Variants of a minibinder against a bacterial transcriptional repressor

Target, a bacterial transcriptional repressor: MDNLQEKNYRKSKQRQKILGILKSTKSHPTASWIYDKLKPGFPSLSLGNVYRNLSILVEQGCIQELKFGSTFDRYDGNVNPHYHFICESCGAIKDIEIEHNDELNRKVEAATNYRVKNHRLEFFGCCDECMN

Starting binder: SRAARRRRNPGHIMKWLRGVQRLLDRSPDDKIVKKHLAKSLSRILEEIRRLDFPPADRRRALDMLKELAIRAAQ

Folding the sequences together gives this model.
Amino acid sequence: MDNLQEKNYRKSKQRQKILGILKSTKSHPTASWIYDKLKPGFPSLSLGNVYRNLSILVEQGCIQELKFGSTFDRYDGNVNPHYHFICESCGAIKDIEIEHNDELNRKVEAATNYRVKNHRLEFFGCCDECMN
Amino acid sequence: SRAARRRRNPGHIMKWLRGVQRLLDRSPDDKIVKKHLAKSLSRILEEIRRLDFPPADRRRALDMLKELAIRAAQ
């Protein structure tokens, strides 16, 4: 096994750790947060490496990037259809624990000539911590 | 008179700008990081335009945003 193969194994290990973190949390972290979490175990890790691995995981469909309600991209390990709440005061992104409404896809198809694959819903407002 | 719209807190704008600054300081030569931070700065600008907050605070935010945008483009 040459040095290139060992480098590729280590980079794959970094990517798998990133995936593991995202599958184990509901906090919708930023790349910077993930970097800080992993840096102690990967002293040569750079923030650019974290972004690169996140892009690969998004492209593979293993995670999703959340581009709403935040100035820094947020990442979500749950790729199943679900809804999010965005606090307009603090910027928090929260999962909403209600049943995904697939009927909306049928309604759009009935009202149009389109084939609907999916939909997203974001709710905006003020979270419980910001209300108090 | 327009008190309800002025309740928006500009503090999160400055928090976000300081976050960009910190990441630029941490990764000053990384093109991938700078590309992502340029996107973040664009989103912050959109939020500044959307919010109704005191003119002095808006000026301060825009001045810092401009400085960081120059750094991200280098």
């Amino acid at each position: 096994m040459d040095n290139l193969q060992e480098k590729n194994y280590r980079k794959s290990k970094q990517r798998q750790k990133i995936l593991g973190i995202l599958k184990s949390t509901k906090s919708h972290p930023t790349a910077s947060w993930i970097y800080d979490k992993l840096k102690p175990g990967f002293p040569s890790l750079s923030l650019g490496n974290v972004y690169r691995n996140l892009s690969i995981l998004v492209e593979q469909g293993c995670i999703q990037e959340l581009k709403f309600g935040s100035t820094f991209d947020r990442y979500d390990g749950n790729v199943n259809p679900h809804y999010h709440f965005i606090c307009e005061s603090c910027g928090a992104i929260k999962d909403i624990e209600i049943e995904h409404n697939d009927e909306l896809n049928r309604k759009v198809e009935a009202a149009t000539n389109y084939r609907v694959k999916n939909h997203r819903l974001e709710f905006f407002g003020c979270c419980d911590e910001c209300m108090n | 008179s327009r008190a309800a719209r002025r309740r928006r807190n500009p503090g999160h704008i400055m928090k976000w700008l300081r976050g960009v600054q910190r990441l630029l300081d941490r990764s000053p030569d990384d093109k991938i990081v700078k590309k992502h931070l340029a996107k973040s700065l664009s989103r912050i600008l959109e939020e500044i335009r959307r919010l109704d907050f005191p003119p002095a605070d808006r000026r301060r935010a825009l001045d810092m945003l401009k400085e960081l945008a120059i750094r991200a483009a280098q």

All structures and binding effects here are computed, and none has been checked by experiment.

1. Replacing K with T at position 39 and R with Y at position 43, both in the binder's second helix, is predicted to weaken binding relative to the starting design, which remains the baseline. K39 and R43 both form salt bridges with target D73, and R43 also rests against target T71. The mutant has no reliably modeled pose, plausibly because neither new side chain offers the aspartate a positive charge.

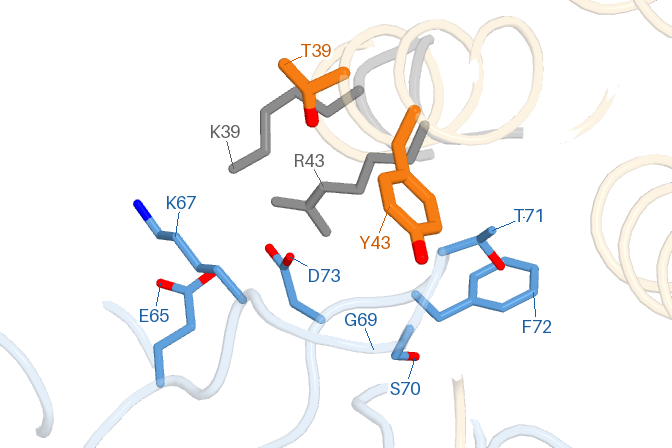
R to Y at position 43 and K to T at position 39 are overlaid on the baseline pose near target T71 and D73, with old side chains gray, new ones orange and target residues blue. Throughout, dashed lines are the polar contacts of just the one model drawn; the discussion ignores those that don't recur across predictions.

2. H to E at position 36 and S to E at position 40, in helix 2, leave predicted binding about the same, so neither is kept. E36 lies against target Y51 as the histidine does. E40 still touches target F72, but its hydrogen bond moves along the target backbone from T71 to D73, bringing two negative charges close. The binder shifts and loses the K39 salt bridge, which new hydrogen bonds to target S32 and G48 may offset.

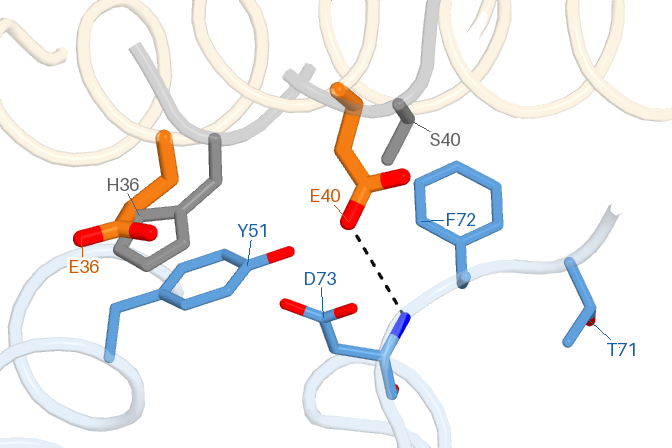
S to E at position 40 and H to E at position 36 appear with target Y51, T71, F72 and D73.

3. With H to F at position 12 in helix 1 and I to F at position 32 in helix 2, the mutant is predicted to bind more weakly. In the baseline, H12 only grazes target S89, while I32 sits against target Y51. The mutant cannot be placed with confidence, so its contacts do not reveal which ring is responsible.

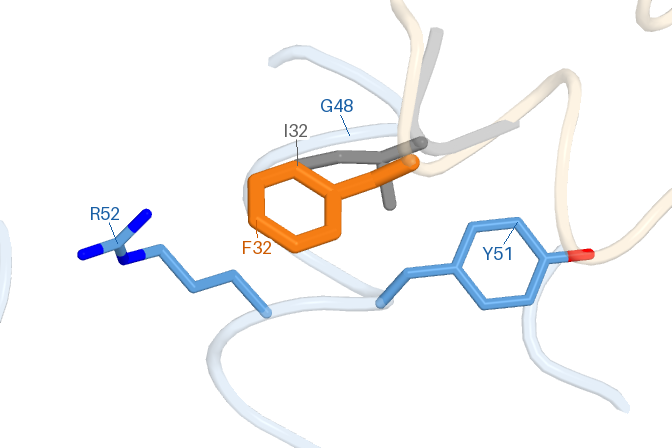
I to F at position 32 is shown beside target G48, Y51 and R52.

4. The mutant with I to W at position 32 and I to P at position 44, both in helix 2, is predicted to bind about as tightly as the baseline, which stays. Position 32 trades target Y51 for G48 and R52, and position 44 trades target T71 for S70. Proline usually strains a helix, but the shifted pose brings helix 1 against target S70 and C90, perhaps compensating.

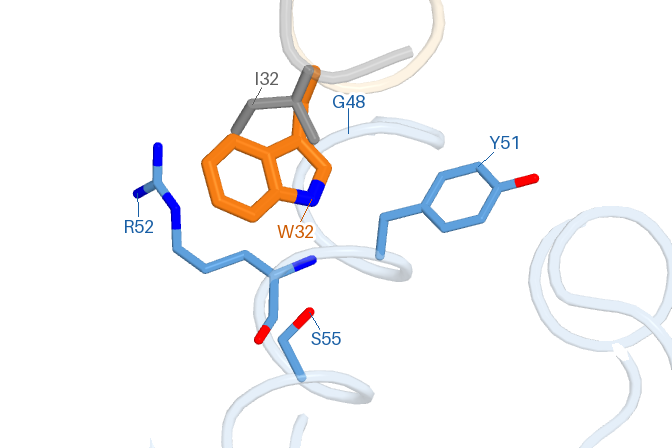
I to W at position 32 is drawn with target G48, Y51 and R52.

5. S to I at position 27, in the loop between the first two helices, and R to T at position 43 give weaker predicted binding. S27 merely brushes target L47, whereas R43 engages target T71 and D73. No dependable pose emerges. The lost arginine is the likelier cause, though this pair cannot establish that.

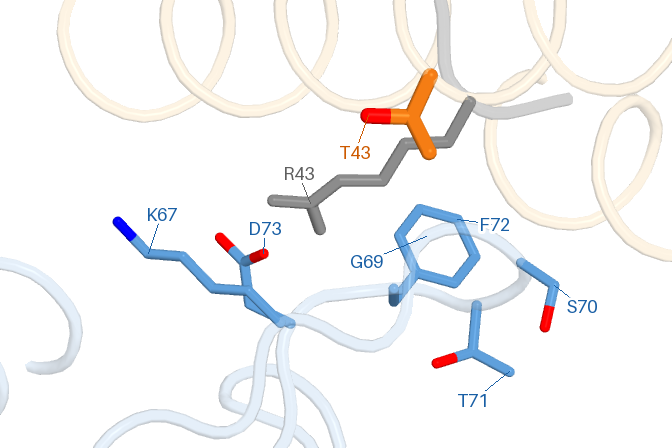
R to T at position 43 appears near target S70, T71 and D73.

6. Combining G to E at position 19, in helix 1, with K to A at position 39 gives a mutant that is predicted to bind more tightly and becomes the baseline. Glycine hardly reaches target F72, but glutamate lies against that ring and hydrogen-bonds to target S32, as binder R22 now does too. A39 gives up the salt bridge to target D73. The contacts suggest that E19 drives the gain, although the two replacements are not separated here.

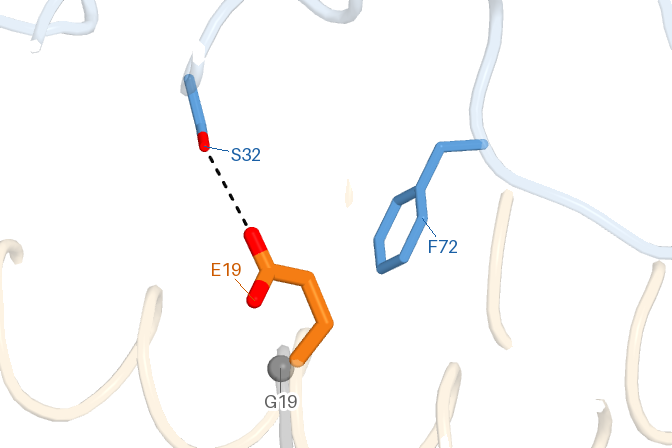
G to E at position 19 is shown with target S32 and F72.

7. With E to F at position 19 alone, the binder is predicted to bind much more weakly. Its placement becomes uncertain. Phenylalanine could in principle pack against target F72, but it cannot reproduce the hydrogen bond to target S32, and its rigid ring may fit poorly.

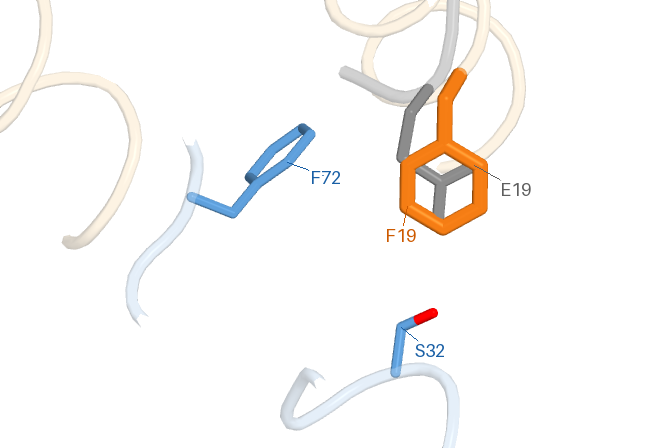
E to F at position 19 is overlaid on the baseline pose beside target S32 and F72.

8. E to S at position 19, together with L to K at position 37 in helix 2, weakens predicted binding. The binder adopts a different pose in which neither new residue keeps a steady contact. Serine may be too short to span target S32 and F72, though placing a charge where L37 skims that same ring could also matter.

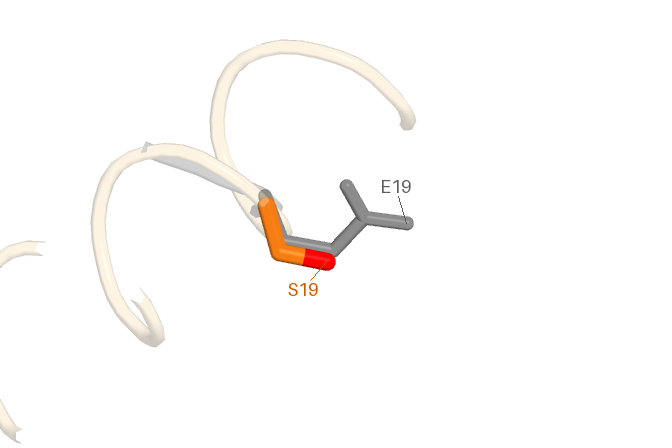
E to S at position 19 is shown with the old binder laid onto the new pose and no target residue close enough to draw.

9. A mutant carrying H to A at position 12 and S to L at position 27 is predicted to bind far more weakly. In this baseline, H12 nestles against the target loop at S89 and C90 and hydrogen-bonds to the S89 backbone. Alanine lacks both the reach and the polar side chain. That may explain the loss, but the pose is unresolved, and the leucine near target L47 could contribute.

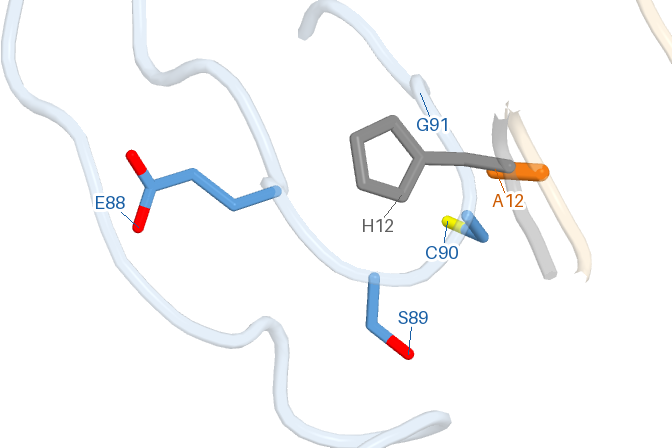
H to A at position 12 appears beside target S89 and C90.

10. H to R at position 12 plus H to E at position 36 sharply reduces predicted binding. These histidines meet separate target patches, H12 at S89 and C90 and H36 at Y51, and the mutant has no trustworthy pose. E36 is tolerated in mutant 2, which casts suspicion on the long, charged R12, although the backgrounds differ.

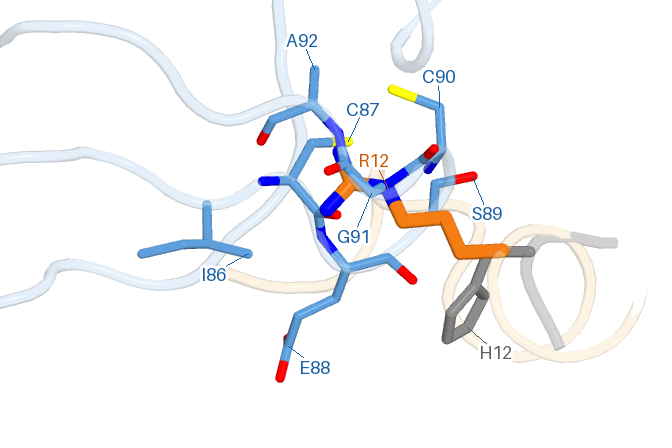
H to R at position 12 is overlaid on the baseline pose near target E88, S89 and C90.

11. Pairing H to R at position 12 with E to G at position 19 yields a mutant predicted to bind more weakly. It docks differently, and neither position holds a lasting contact. Helix 1 loses its hydrogen bonds from these residues to target S89 and S32, which probably help set its orientation.

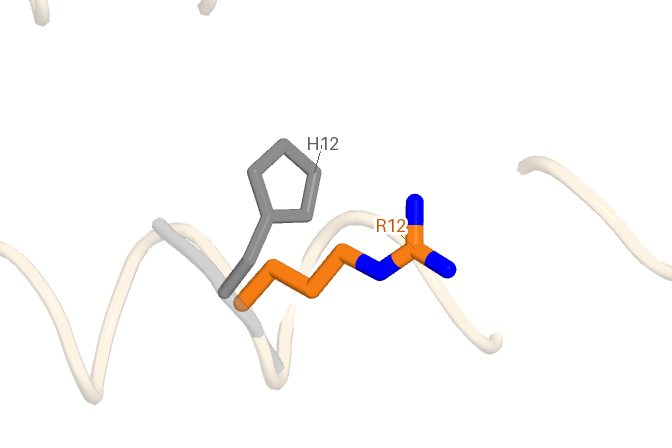
H to R at position 12 is shown with the old binder laid onto the new pose and no target residue within drawing range.

12. V to F at position 20, in helix 1, is predicted to loosen binding. Valine sits against target F72, yet the larger phenylalanine scarcely touches it. The binder shifts and its E19 also loses that ring, suggesting that the space suits a compact side chain.

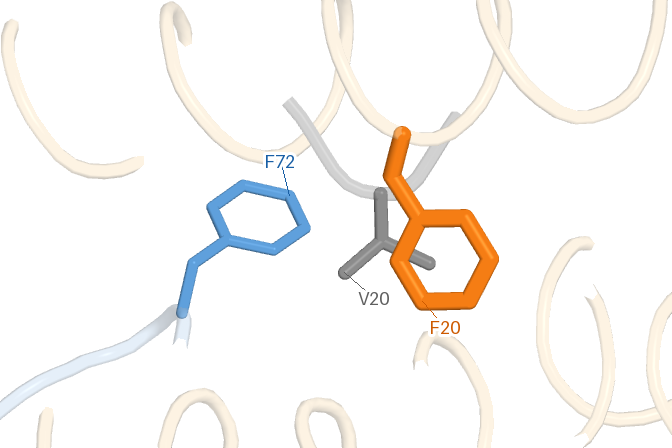
V to F at position 20 is drawn next to target F72.

13. After V to W at position 33, in helix 2, the mutant is predicted to bind much more weakly. V33 fits against both L47 and Y51 of the target. The bulky indole probably overfills this spot, though there is no reliable pose to confirm a clash.

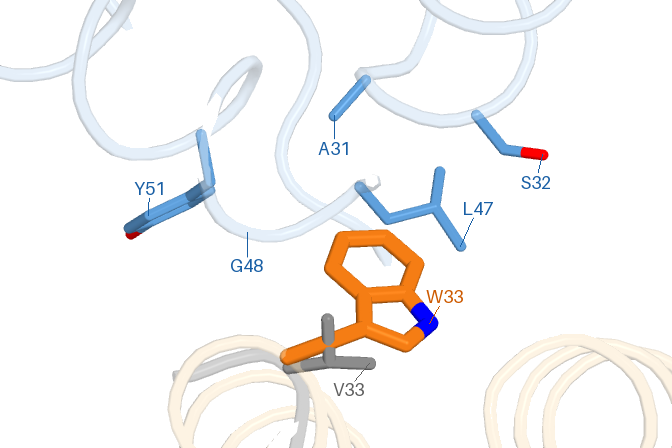
V to W at position 33 appears with target L47, G48 and Y51.

14. R to T at position 43, this time alone, gives weaker predicted binding. The model no longer settles on a convincing pose. With K39 already replaced, R43 supplies the remaining salt bridge to target D73, which a short, neutral threonine cannot make. The same loss plausibly contributes in mutants 1 and 5.

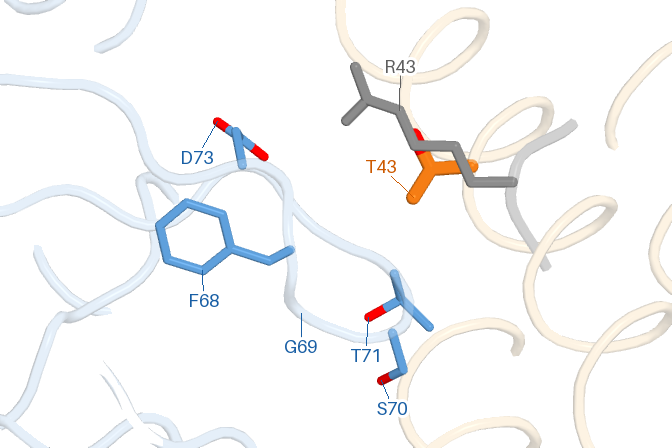
R to T at position 43 is shown near target S70, T71 and D73.

15. The mutant with N to S at position 9 and E to W at position 19, both in helix 1, is predicted to bind more weakly. Position 9 has no stable target contact either way. W19 covers target S32 and F72, but the shifted binder loses the hydrogen bonds from positions 19 and 22 to that serine. Neither this packing nor a new salt bridge from binder R50 to target E88 appears to compensate.

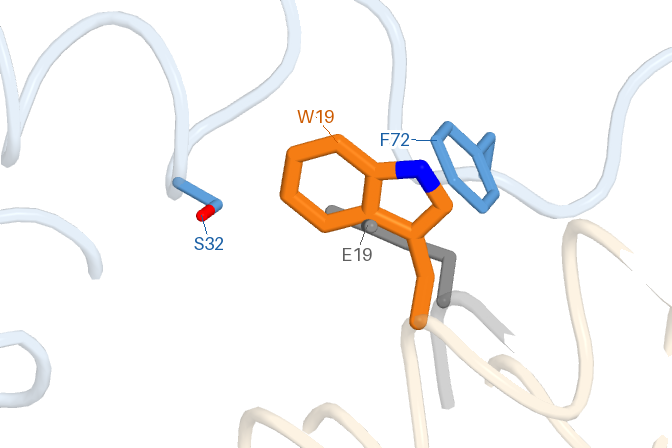
E to W at position 19 is drawn with target S32 and F72.

16. H to I at position 36 and L to W at position 37, neighbors in helix 2, cause a large drop in predicted binding. In the baseline, H36 leans on target Y51 and L37 lightly touches target F72. Losing the histidine ring or crowding the interface with tryptophan could each be responsible, and the mutant's pose is too uncertain to decide.

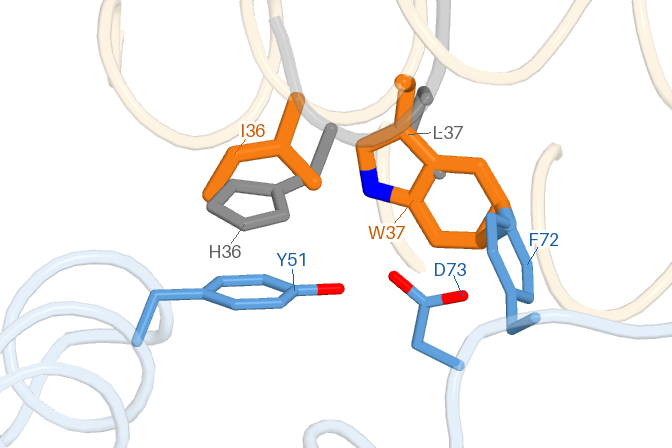
H to I at position 36 and L to W at position 37 appear with target Y51, F72 and D73.

17. With H to F at position 12 and Q to R at position 21, in helix 1, predicted binding is essentially unchanged and the baseline stays. F12 keeps the contact with target C90 without the hydrogen bond to target S89, so a flat ring may be enough here. Position 21 has no steady partner before or after. Binder R22 loses its bond to target S32, while binder S40 gains packing against target T71.

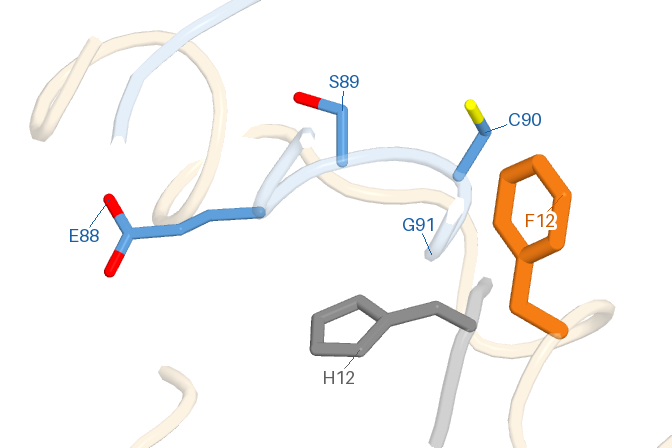
H to F at position 12 is shown beside target S89 and C90.

18. The mutant with L to R at position 51, in the loop after helix 2, is predicted to bind more tightly and becomes the baseline. Leucine makes no sustained contact, whereas arginine lies against target S89 and hydrogen-bonds to the backbone of target E88 and S89. Its length and hydrogen-bond donors likely suit the carbonyls of this loop. Binder W16 also gains contact with target C90.

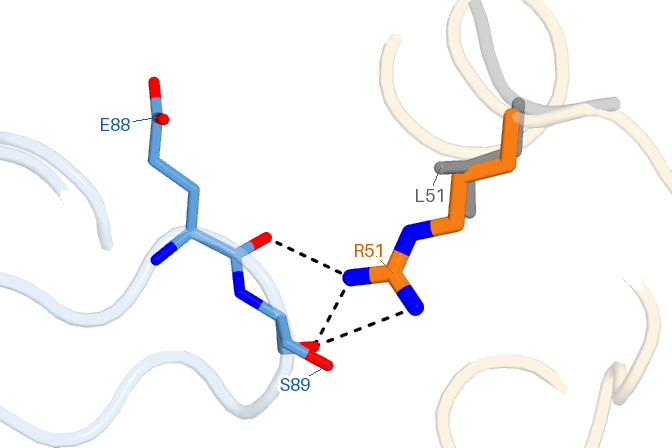
L to R at position 51 appears near target E88 and S89, with the old binder laid onto the new pose.

19. With R to I at position 26 in helix 1 and E to K at position 47 in helix 2, the mutant is predicted to bind much more tightly, and both replacements are kept. I26 retains the packing against target Y35 but forgoes the salt bridge to target D36. K47, like E47, only brushes target T71, though the replacement removes a negative charge near target E88. The pose shifts, pairing binder D30 with target R52 and letting binder R43 hydrogen-bond to the target T71 backbone, while binder R51 loses its hydrogen bonds. The gain may come from this repositioning, and neither replacement can be credited alone.

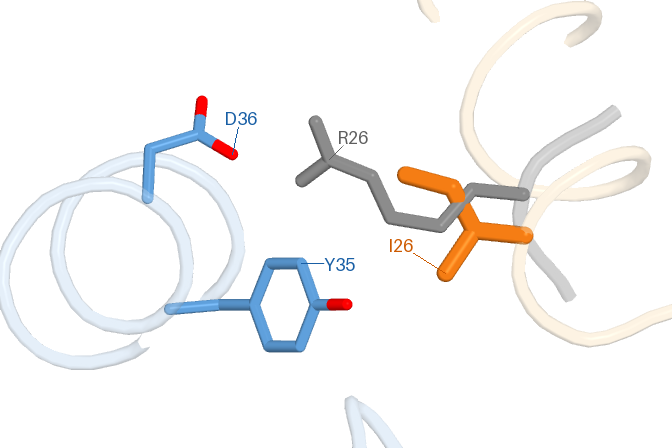
R to I at position 26 is drawn with target Y35 and D36.

The best design overall is mutant 19, which carries E19, I26, A39, K47 and R51 and is predicted to bind far more tightly than the start, with a confidently modeled interface.

Its sequence: SRAARRRRNPGHIMKWLREVQRLLDISPDDKIVKKHLAASLSRILEKIRRRDFPPADRRRALDMLKELAIRAAQ

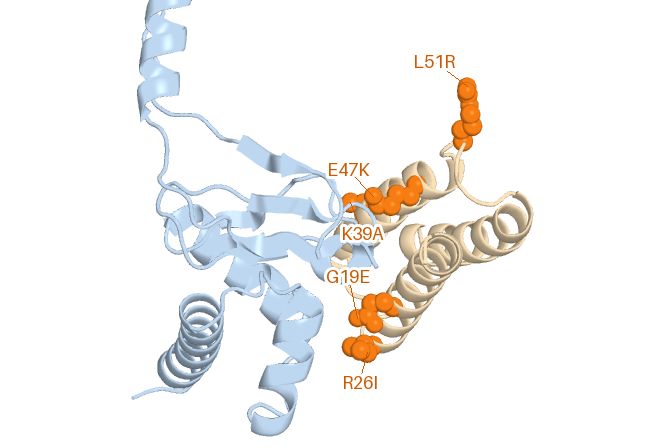
The whole final complex shows the target in pale blue and the binder in pale orange, with side chains that differ from the start as orange spheres.

The predictions favor two helices covering the target's L47, Y51, T71 and F72. Binder V20 and V33 appear best kept compact and hydrophobic, with W16, L23, I26, I32, H36 and I44 supplying the surrounding packing. They also favor glutamate at binder position 19 to reach target S32 and F72, arginine at 43 for target D73, and histidine or a similar ring at 12 beside target C90. Binder S40 bonding to the target T71 backbone and binder D30 pairing with target R52 add polar support. I26 and K47 are favored as a pair, and arginine is favored over leucine at 51, although its hydrogen bonds depend on the pose. The predictions argue against large aromatics at binder positions 19, 20 and 33, and against removing the positive charge at 43.